Substitutions in a nanobody against a Desulfovibrio cyclophilin-like protein

The target was a cyclophilin-like domain-containing protein from Desulfovibrio, possibly a single domain of it: MLLKLLRMSARLFLRAVFLVLLTSLPVQDAAAGPGDVQVRLLFAGQEARVVLKDTPAARGLCALLPLELTFEDYNATEKIAVLPKRLSIGESPTICDPEPGTLAYFIPWGNLAIFYRDFRLSRNLVPLGRVVSGLEALGSMQGDFLLRMERVQ

The starting binder was this nanobody, numbered sequentially rather than by an antibody scheme: EVQLVESGGGLVQPGGSLRLSCAASGFTSSSYVMAWFRQAPGKEREFVAESNIYVPPKYGASVVGRFTMSRDDSKNTVYLQMNSLRAEDTAVYYCAAVRIDERSIDFDYWGQGTLVTVSS

Folding the sequences together gives this model.
């Protein structure tokens, strides 16, 4: 059964927001846990964080770090950069329904893709990880930009 | 002009084997995802197998372990080896193709089909 958010009146909403702020429960959108492989993305004096999946393709990316790549916008849905070396896919999934925050690898072009909007179910798209912080800053970059990727651990 | 022509269909007994061919023209098959689908009378079209040069072939659950897809890119041809055939494998078999760098899971080109009948 689909749950819809109920709209509240301005006065009631303001009081509800104030109460939530005082007794706030953590909202768990995307979280890094102990032992996760994290990657730091440094661009234009800003930082984003990615948690990598434990798959052959994601481990292959990790083995290439640190990297410095030029990212560009693609289709107003993702930031892309070609890797210097193709990833070995192994038993990694090769189909993906990307969401905002998905880090993936597109096999035919050999590029990373960081989605900041929804995209359709895609063939030859290998999920590598998720952006857990800094996605808005990354998605708002205009034009081509230099991005440094490095392992946090 | 892109064309896909299936051949090798026919009548076969249960437990038998049959090999289908799909000859492509108008494009280089290694630049495409090639696939087999089938449609039995009164049923929806069913995925059978898919091949692309970057990953191992994929199979539908109803045929895995019995069917093997292969490709000969020098002849622009893909094959479907069908073993241990059953009555439920009776269908028109279609070859399909889409550019390998196309992200959509849909296929753009379809052959005319070849009929496979499995009966005693």
């Amino acid at each position: 059964m689909l749950l819809k958010l109920l709209r509240m009146s301005a006065r009631l909403f303001l009081r509800a927001v104030f109460l939530v702020l005082l007794t706030s429960l953590p909202v768990q959108d995307a979280a890094a846990g102990p032992g996760d492989v994290q990657v730091r993305l440094l661009f234009a004096g800003q930082e984003a964080r990615v948690v990598l999946k434990d798959t052959p393709a994601a481990r292959g990316l990790c083995a290439l770090l640190p990297l410095e790549l030029t990212f560009e916008d693609y289709n107003a849905t993702e930031k892309i950069a070609v890797l210097p070396k193709r990833l070995s896919i192994g038993e990694s999934p090769t189909i993906c329904d990307p969401e905002p925050g998905t880090l993936a690898y597109f096999i035919p072009w050999g590029n990373l893709a960081i989605f900041y909007r929804d995209f359709r179910l895609s063939r030859n798209l290998v999920p590598l990880g998720r952006v857990v912080s800094g996605l808005e800053a990354l998605g708002s970059m205009q034009g081509d930009f230099l991005l440094r990727m490095e392992r946090v651990q | 002009e892109v064309q896909l022509v299936e051949s090798g269909g026919g009548l076969v007994q249960p437990g038998g084997s049959l090999r289908l061919s799909c000859a492509a023209s108008g494009f280089t098959s290694s630049s495409y995802v090639m696939a087999w689908f089938r449609q039995a009378p009164g049923k929806e079209r069913e995925f059978v197998a898919e091949s692309n040069i970057y990953v191992p072939p994929k199979y539908g659950a109803s045929v895995v372990g019995r069917f093997t897809m292969s490709r000969d890119d020098s002849k622009n041809t893909v094959y479907l080896q069908m073993n241990s055939l059953r009555a439920e494998d009776t269908a028109v078999y279609y070859c399909a193709a889409v550019r390998i760098d196309e992200r959509s899971i849909d296929f753009d080109y379809w052959g005319q089909g070849t009929l496979v009948t499995v009966s005693s």

All structures and binding changes described here are predictions from a computational model, not observations.

The first trial was Y54F+R103L. In the binder's CDR2, Y54 rested against target I107 and P108. In CDR3, R103 formed a salt bridge with target E78, packed against F106, F119 and S122, and shared a backbone hydrogen bond with R123. The variant scored far below its parent, the starting design, and no reliable complex was predicted. Leucine has neither the charge nor the reach of arginine, a plausible cause, although the missing hydroxyl at 54 may also have mattered.

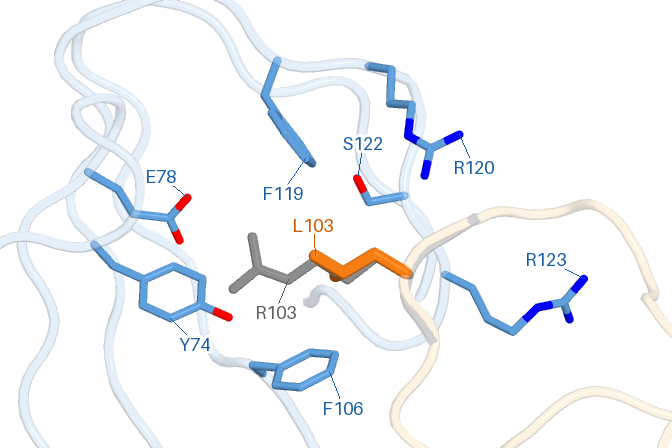
Binder R103L near target E78, F106, F119 and R123, with the old side chain in gray, the new one in orange and target residues in blue. In every panel, a dashed line is a polar contact in that particular model; some don't hold up in repeat predictions, and the text doesn't count them.

Trial 2 combined V33K+S104W. Binder V33, in CDR1, lay against target R123, and S104, in CDR3, made a backbone hydrogen bond to the same arginine. The predicted effect was strongly negative, and the binder's placement became uncertain. Lysine may have been repelled by R123, or tryptophan may have been too bulky for a serine's place in the loop.

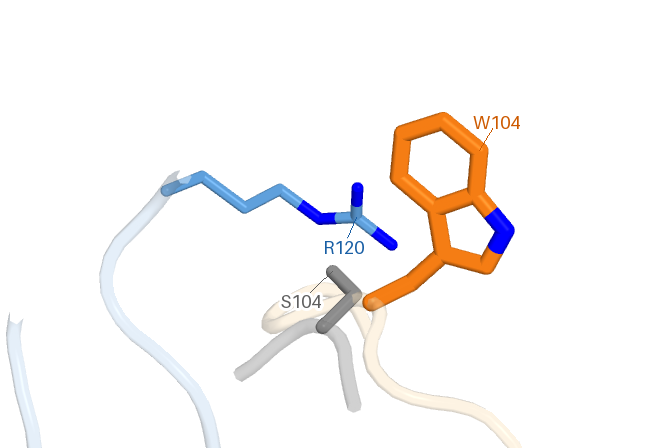
Binder S104W beside target R120.

Trial 3 made D106N in the binder's CDR3, where the aspartate only grazed target R123. The substitution was predicted to be neutral, and the parent was kept. Asparagine stayed just as peripheral, suggesting that the negative charge contributed little there.

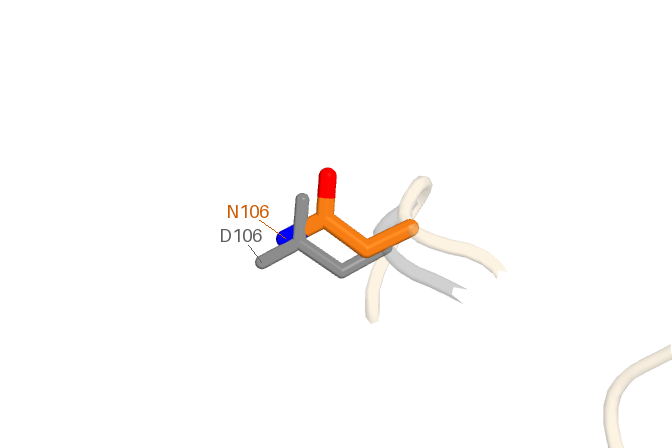
Binder D106N, with no target residue near enough to be drawn.

Trial 4 changed two CDR3 residues with D101R+R103T. Binder D101 lightly brushed target F106, P108 and W109, while R103 held the salt bridge to E78 and lay against the neighboring aromatic rings. The pair was computed to be highly unfavorable and gave no dependable binding geometry. Threonine could not have replaced that salt bridge, but the charge reversal at 101 was an equally open explanation.

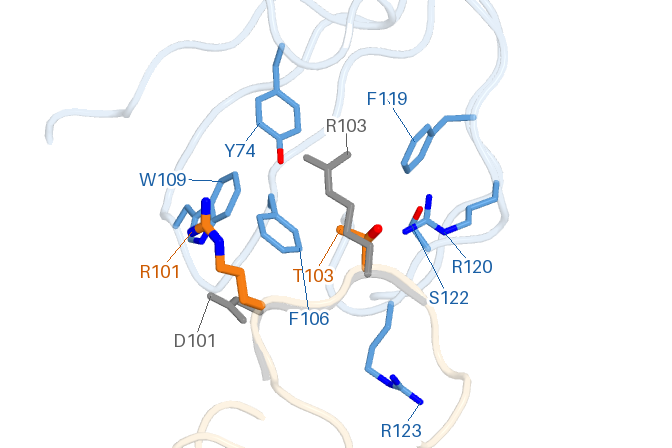
Binder D101R+R103T near target F106, W109, F119 and R123.

Trial 5 was N52Q in CDR2, at a binder asparagine that hydrogen-bonded to target N124. The variant outperformed the parent in silico and took its place. Glutamine kept the bond to N124. Elsewhere, binder V55 gained packing against target I107, V98 against R123 and I100 against P108, while Y54 left P108. The extra methylene probably let the amide reach its partner while the surrounding loops settled more comfortably.

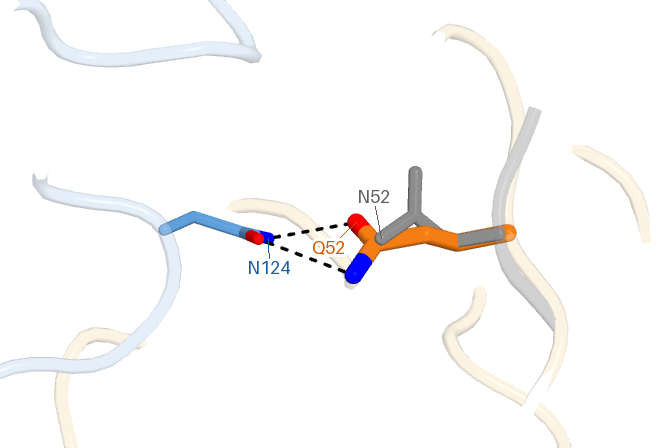
Binder N52Q beside target N124.

Trial 6 introduced E102N into the parent, which now carried Q52. Binder E102, in CDR3, formed a salt bridge with target R120. The variant scored about level with the parent and was not carried forward. Asparagine gave up the bridge and made only glancing contact with R123. Exposed charge pairs often gain little over their interactions with water, which may explain the tolerance.

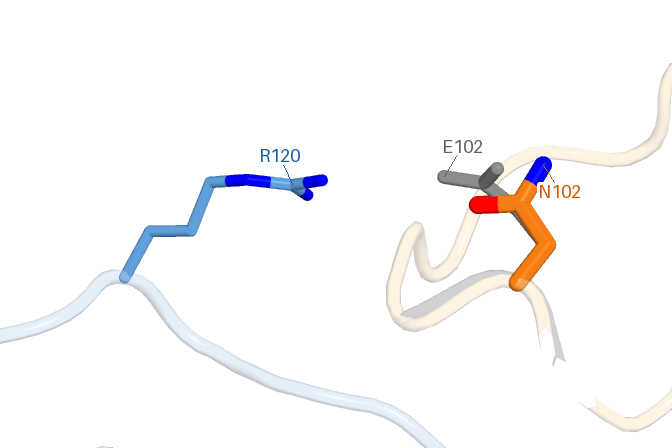
Binder E102N beside target R120.

Trial 7 paired E50Y+Y54F in CDR2. Binder E50 made a salt bridge with target R123, and Y54 at this stage lay against R86 and I107. The substitutions were predicted to be strongly deleterious, leaving no trustworthy model of the complex. Exchanging the acidic partner of R123 for a large ring was a likely cost. However, Y54F had also been present in the first trial, so its share could not be dismissed.

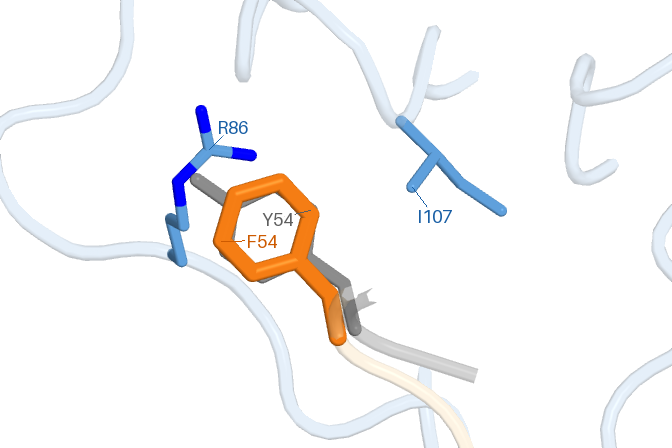
Binder Y54F near target R86 and I107.

Trial 8 tested D101L alone, at a CDR3 aspartate that now touched target P108. The variant scored far below the parent. Leucine packed against both P108 and W109, but binder E102 lost its bridge to target R120 and R103 lost contact with F119. Since that bridge had seemed dispensable, a broader disturbance of the loop was the likelier cause. Aspartate may have helped to shape CDR3 in a way that added hydrophobic contact could not replace.

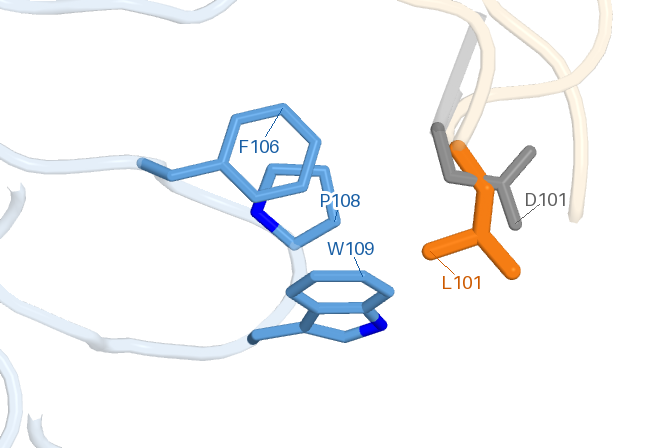
Binder D101L near target F106, P108 and W109.

Trial 9 was V55L+I105L. Binder V55, in CDR2, touched target I107, while I105, in CDR3, packed against L121 and made a backbone hydrogen bond to R123. The pair was computed to be favorable, and this variant became the parent. L55 reached target I89 and T94 as well as I107, and L105 added I95 and S122 to the earlier contacts. Binder Y54 gained a hydrogen bond to target R86, although K58 no longer packed against T94, nor V98 against R123. Leucine branches farther from the backbone than valine or isoleucine and probably filled these largely nonpolar patches better. Neither substitution could be credited separately.

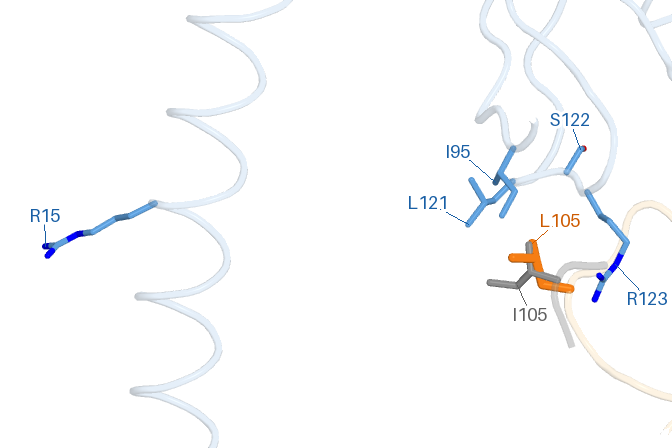
Binder I105L near target I95, L121, S122 and R123.

Trial 10 made R103G in the parent, now carrying Q52, L55 and L105. The binder arginine still paired with target E78, packed against F106, F119 and S122, and bonded through its backbone to R123. The predicted effect was large and negative. Glycine retained only the backbone bond, and the binder shifted on the target. Binder D101 lost target F106, E102 lost R120 and F107 lost R123. This single substitution suggested that the arginine side chain anchored the loop, consistent with both earlier variants at 103.

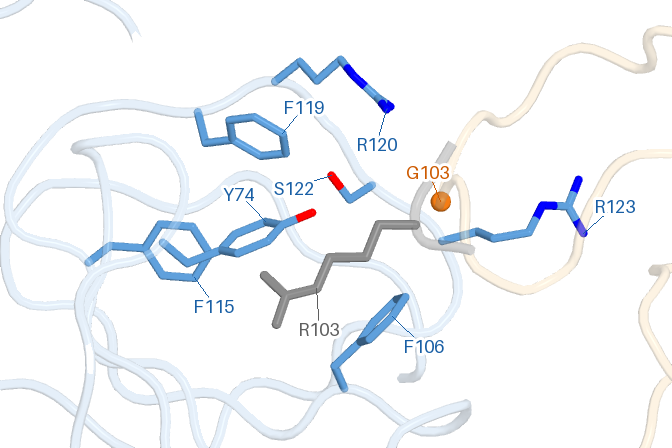
Binder R103G near target Y74, F106, F119 and R123.

Trial 11 returned to the salt bridge between binder E102 and target R120 with E102S. The change was predicted to be neutral, so the parent stood. S102 made a backbone hydrogen bond to R120 in place of the bridge. As with asparagine, a smaller uncharged polar residue appeared sufficient.

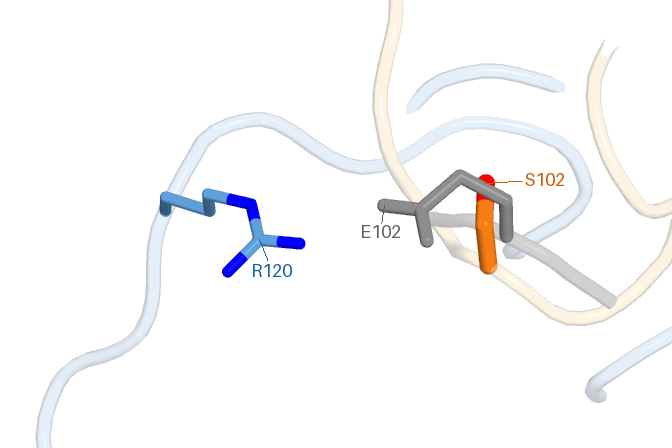
Binder E102S beside target R120.

Trial 12 combined Y54D+D106I. Binder Y54 hydrogen-bonded to target R86 and packed against R86 and I107, whereas binder D106 scarcely reached R123. The variant underperformed the parent by a wide margin in silico and could not be placed with confidence. Aspartate might have seemed a good partner for R86, but it offered no ring to cover I107. Isoleucine could also have strained CDR3, since tolerance of asparagine at 106 did not imply tolerance of a branched hydrophobe.

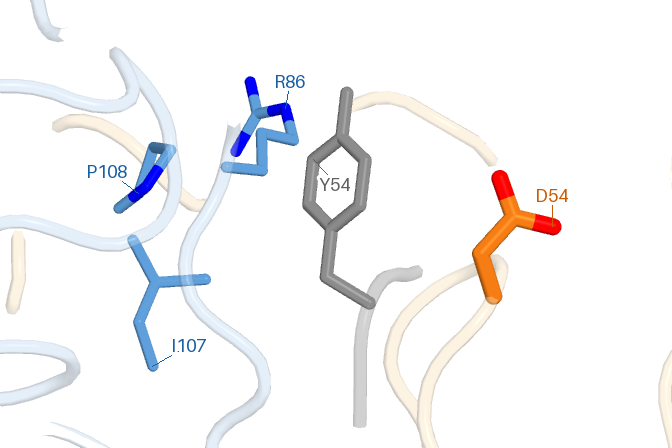
Binder Y54D near target R86, I107 and P108.

Trial 13 was L105G. The binder leucine lay against target I95, L121 and S122 and made a backbone hydrogen bond to R123. The substitution was computed to be very unfavorable. Glycine lost the packing and the hydrogen bond, keeping only a faint contact with R123. The side chain had probably both covered the hydrophobic patch and steadied the backbone for bonding.

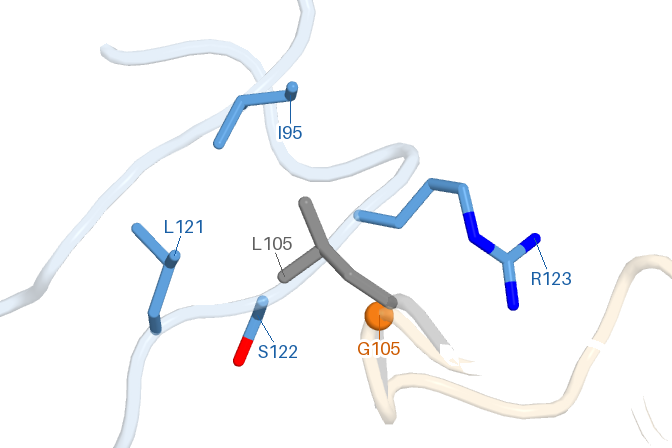
Binder L105G near target I95, L121, S122 and R123.

Trial 14 tested Q52S, at the binder glutamine that hydrogen-bonded to target N124. It scored below the parent. Serine made no lasting target contact. Binder Y54 moved back against target P108 and lost its bond to R86, and I100 lost contact with P108. Serine was probably too short to reach N124, which asparagine and glutamine had both managed.

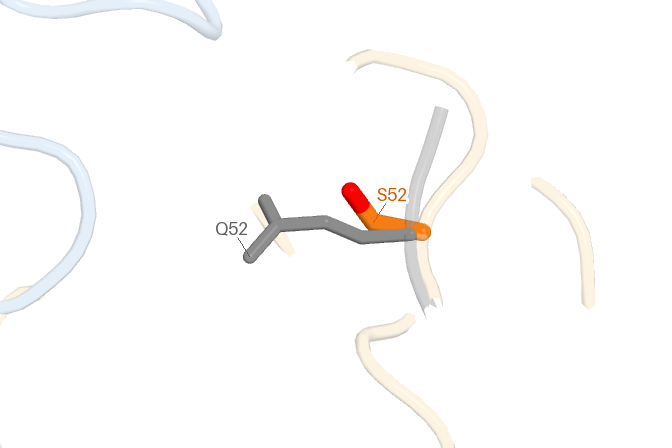
Binder Q52S, with no target residue near enough to be drawn.

Trial 15 was L55R+L105I. Binder L55 packed against target I89, T94 and I107, and L105 against I95, L121 and S122, with a backbone bond to R123. The pair was predicted to be severely deleterious, and no convincing complex emerged. Isoleucine at 105 had been compatible with a well-defined complex in earlier parents, so suspicion fell mainly on placing a charged arginine against the nonpolar patch at 55, though that was not tested alone.

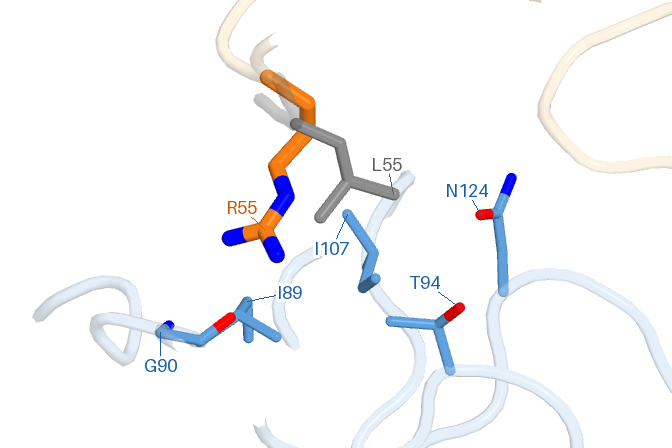
Binder L55R near target I89, T94, I107 and N124.

Trial 16 made D101N+F107L in CDR3. Binder D101 rested against target F106 and W109, and binder F107 against target R123. The variant scored far below the parent, with no reliable pose. Both substitutions were chemically modest, yet one removed a charge that may have organized the loop and the other removed an aromatic face of the kind that suits arginine. Either could have been responsible.

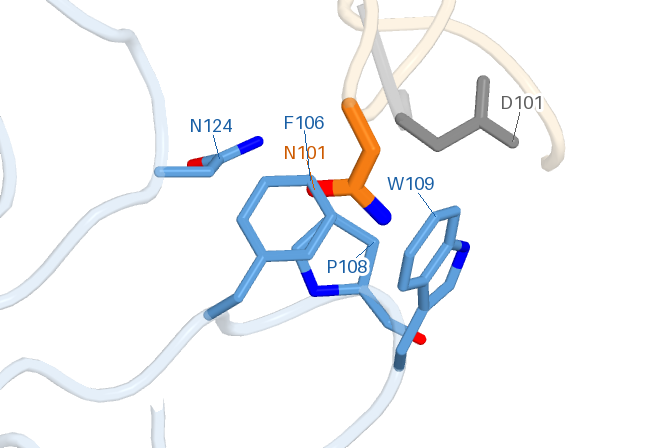
Binder D101N near target F106, P108, W109 and N124.

Trial 17 combined K58Q+D101Y. Binder K58, in CDR2, hydrogen-bonded to target T94, and D101 lay against target F106 and W109. The variant underperformed the parent in silico. Q58 had no steady target contact, and Y101 touched only W109. Binder Y54 again exchanged its bond to target R86 for packing against P108. Losses at either position could have contributed, but the contacts did not explain why this variant fared less badly than D101L.

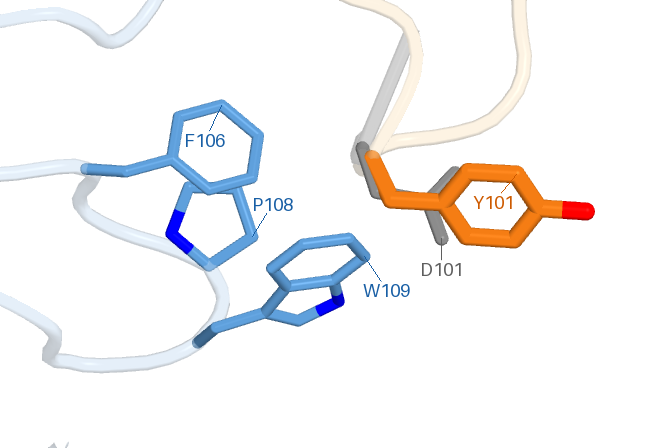
Binder D101Y near target F106, P108 and W109.

The best design overall carried N52Q+V55L+I105L, scored far above the starting nanobody and had a confidently predicted interface: EVQLVESGGGLVQPGGSLRLSCAASGFTSSSYVMAWFRQAPGKEREFVAESQIYLPPKYGASVVGRFTMSRDDSKNTVYLQMNSLRAEDTAVYYCAAVRIDERSLDFDYWGQGTLVTVSS

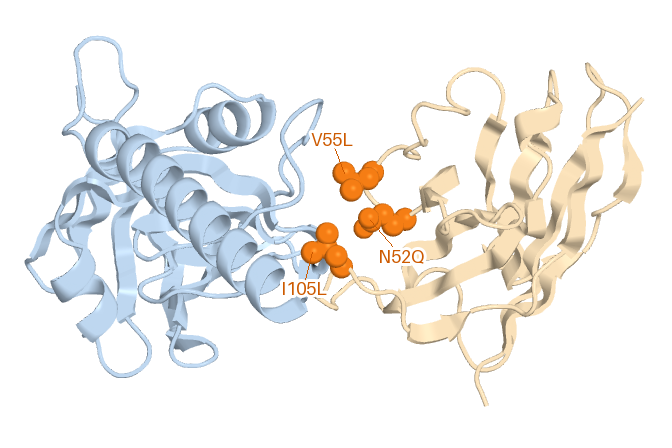
The whole final complex, with the target in pale blue, the binder in pale orange and the side chains that differ from the start as orange spheres.

The predictions favored a binder whose CDR3 lay along target residues 119 to 124, with backbone hydrogen bonds from positions 103 to 105 to R123 and from 100 to N124. The clearest side-chain preferences were arginine at binder 103, pairing with target E78 beside F106 and F119, and leucine at 105, covering I95 and L121. In CDR2 they favored glutamine at 52 to reach target N124 and, with less separate evidence, leucine at 55 against I89 and I107. Aspartate was preferred at binder 101 despite its nonpolar neighbors, whereas 102 accepted small polar residues and 106 accepted asparagine.

Evidence from paired substitutions alone supported keeping binder V33, E50, S104 and F107 around target R123, Y54 against R86 and I107, and K58 at T94. The predictions argued against stripping the side chains at 103 or 105, shortening 52 to serine or making 101 hydrophobic, and more tentatively against putting a positive charge beside target R123 or on the patch formed by I89 and I107.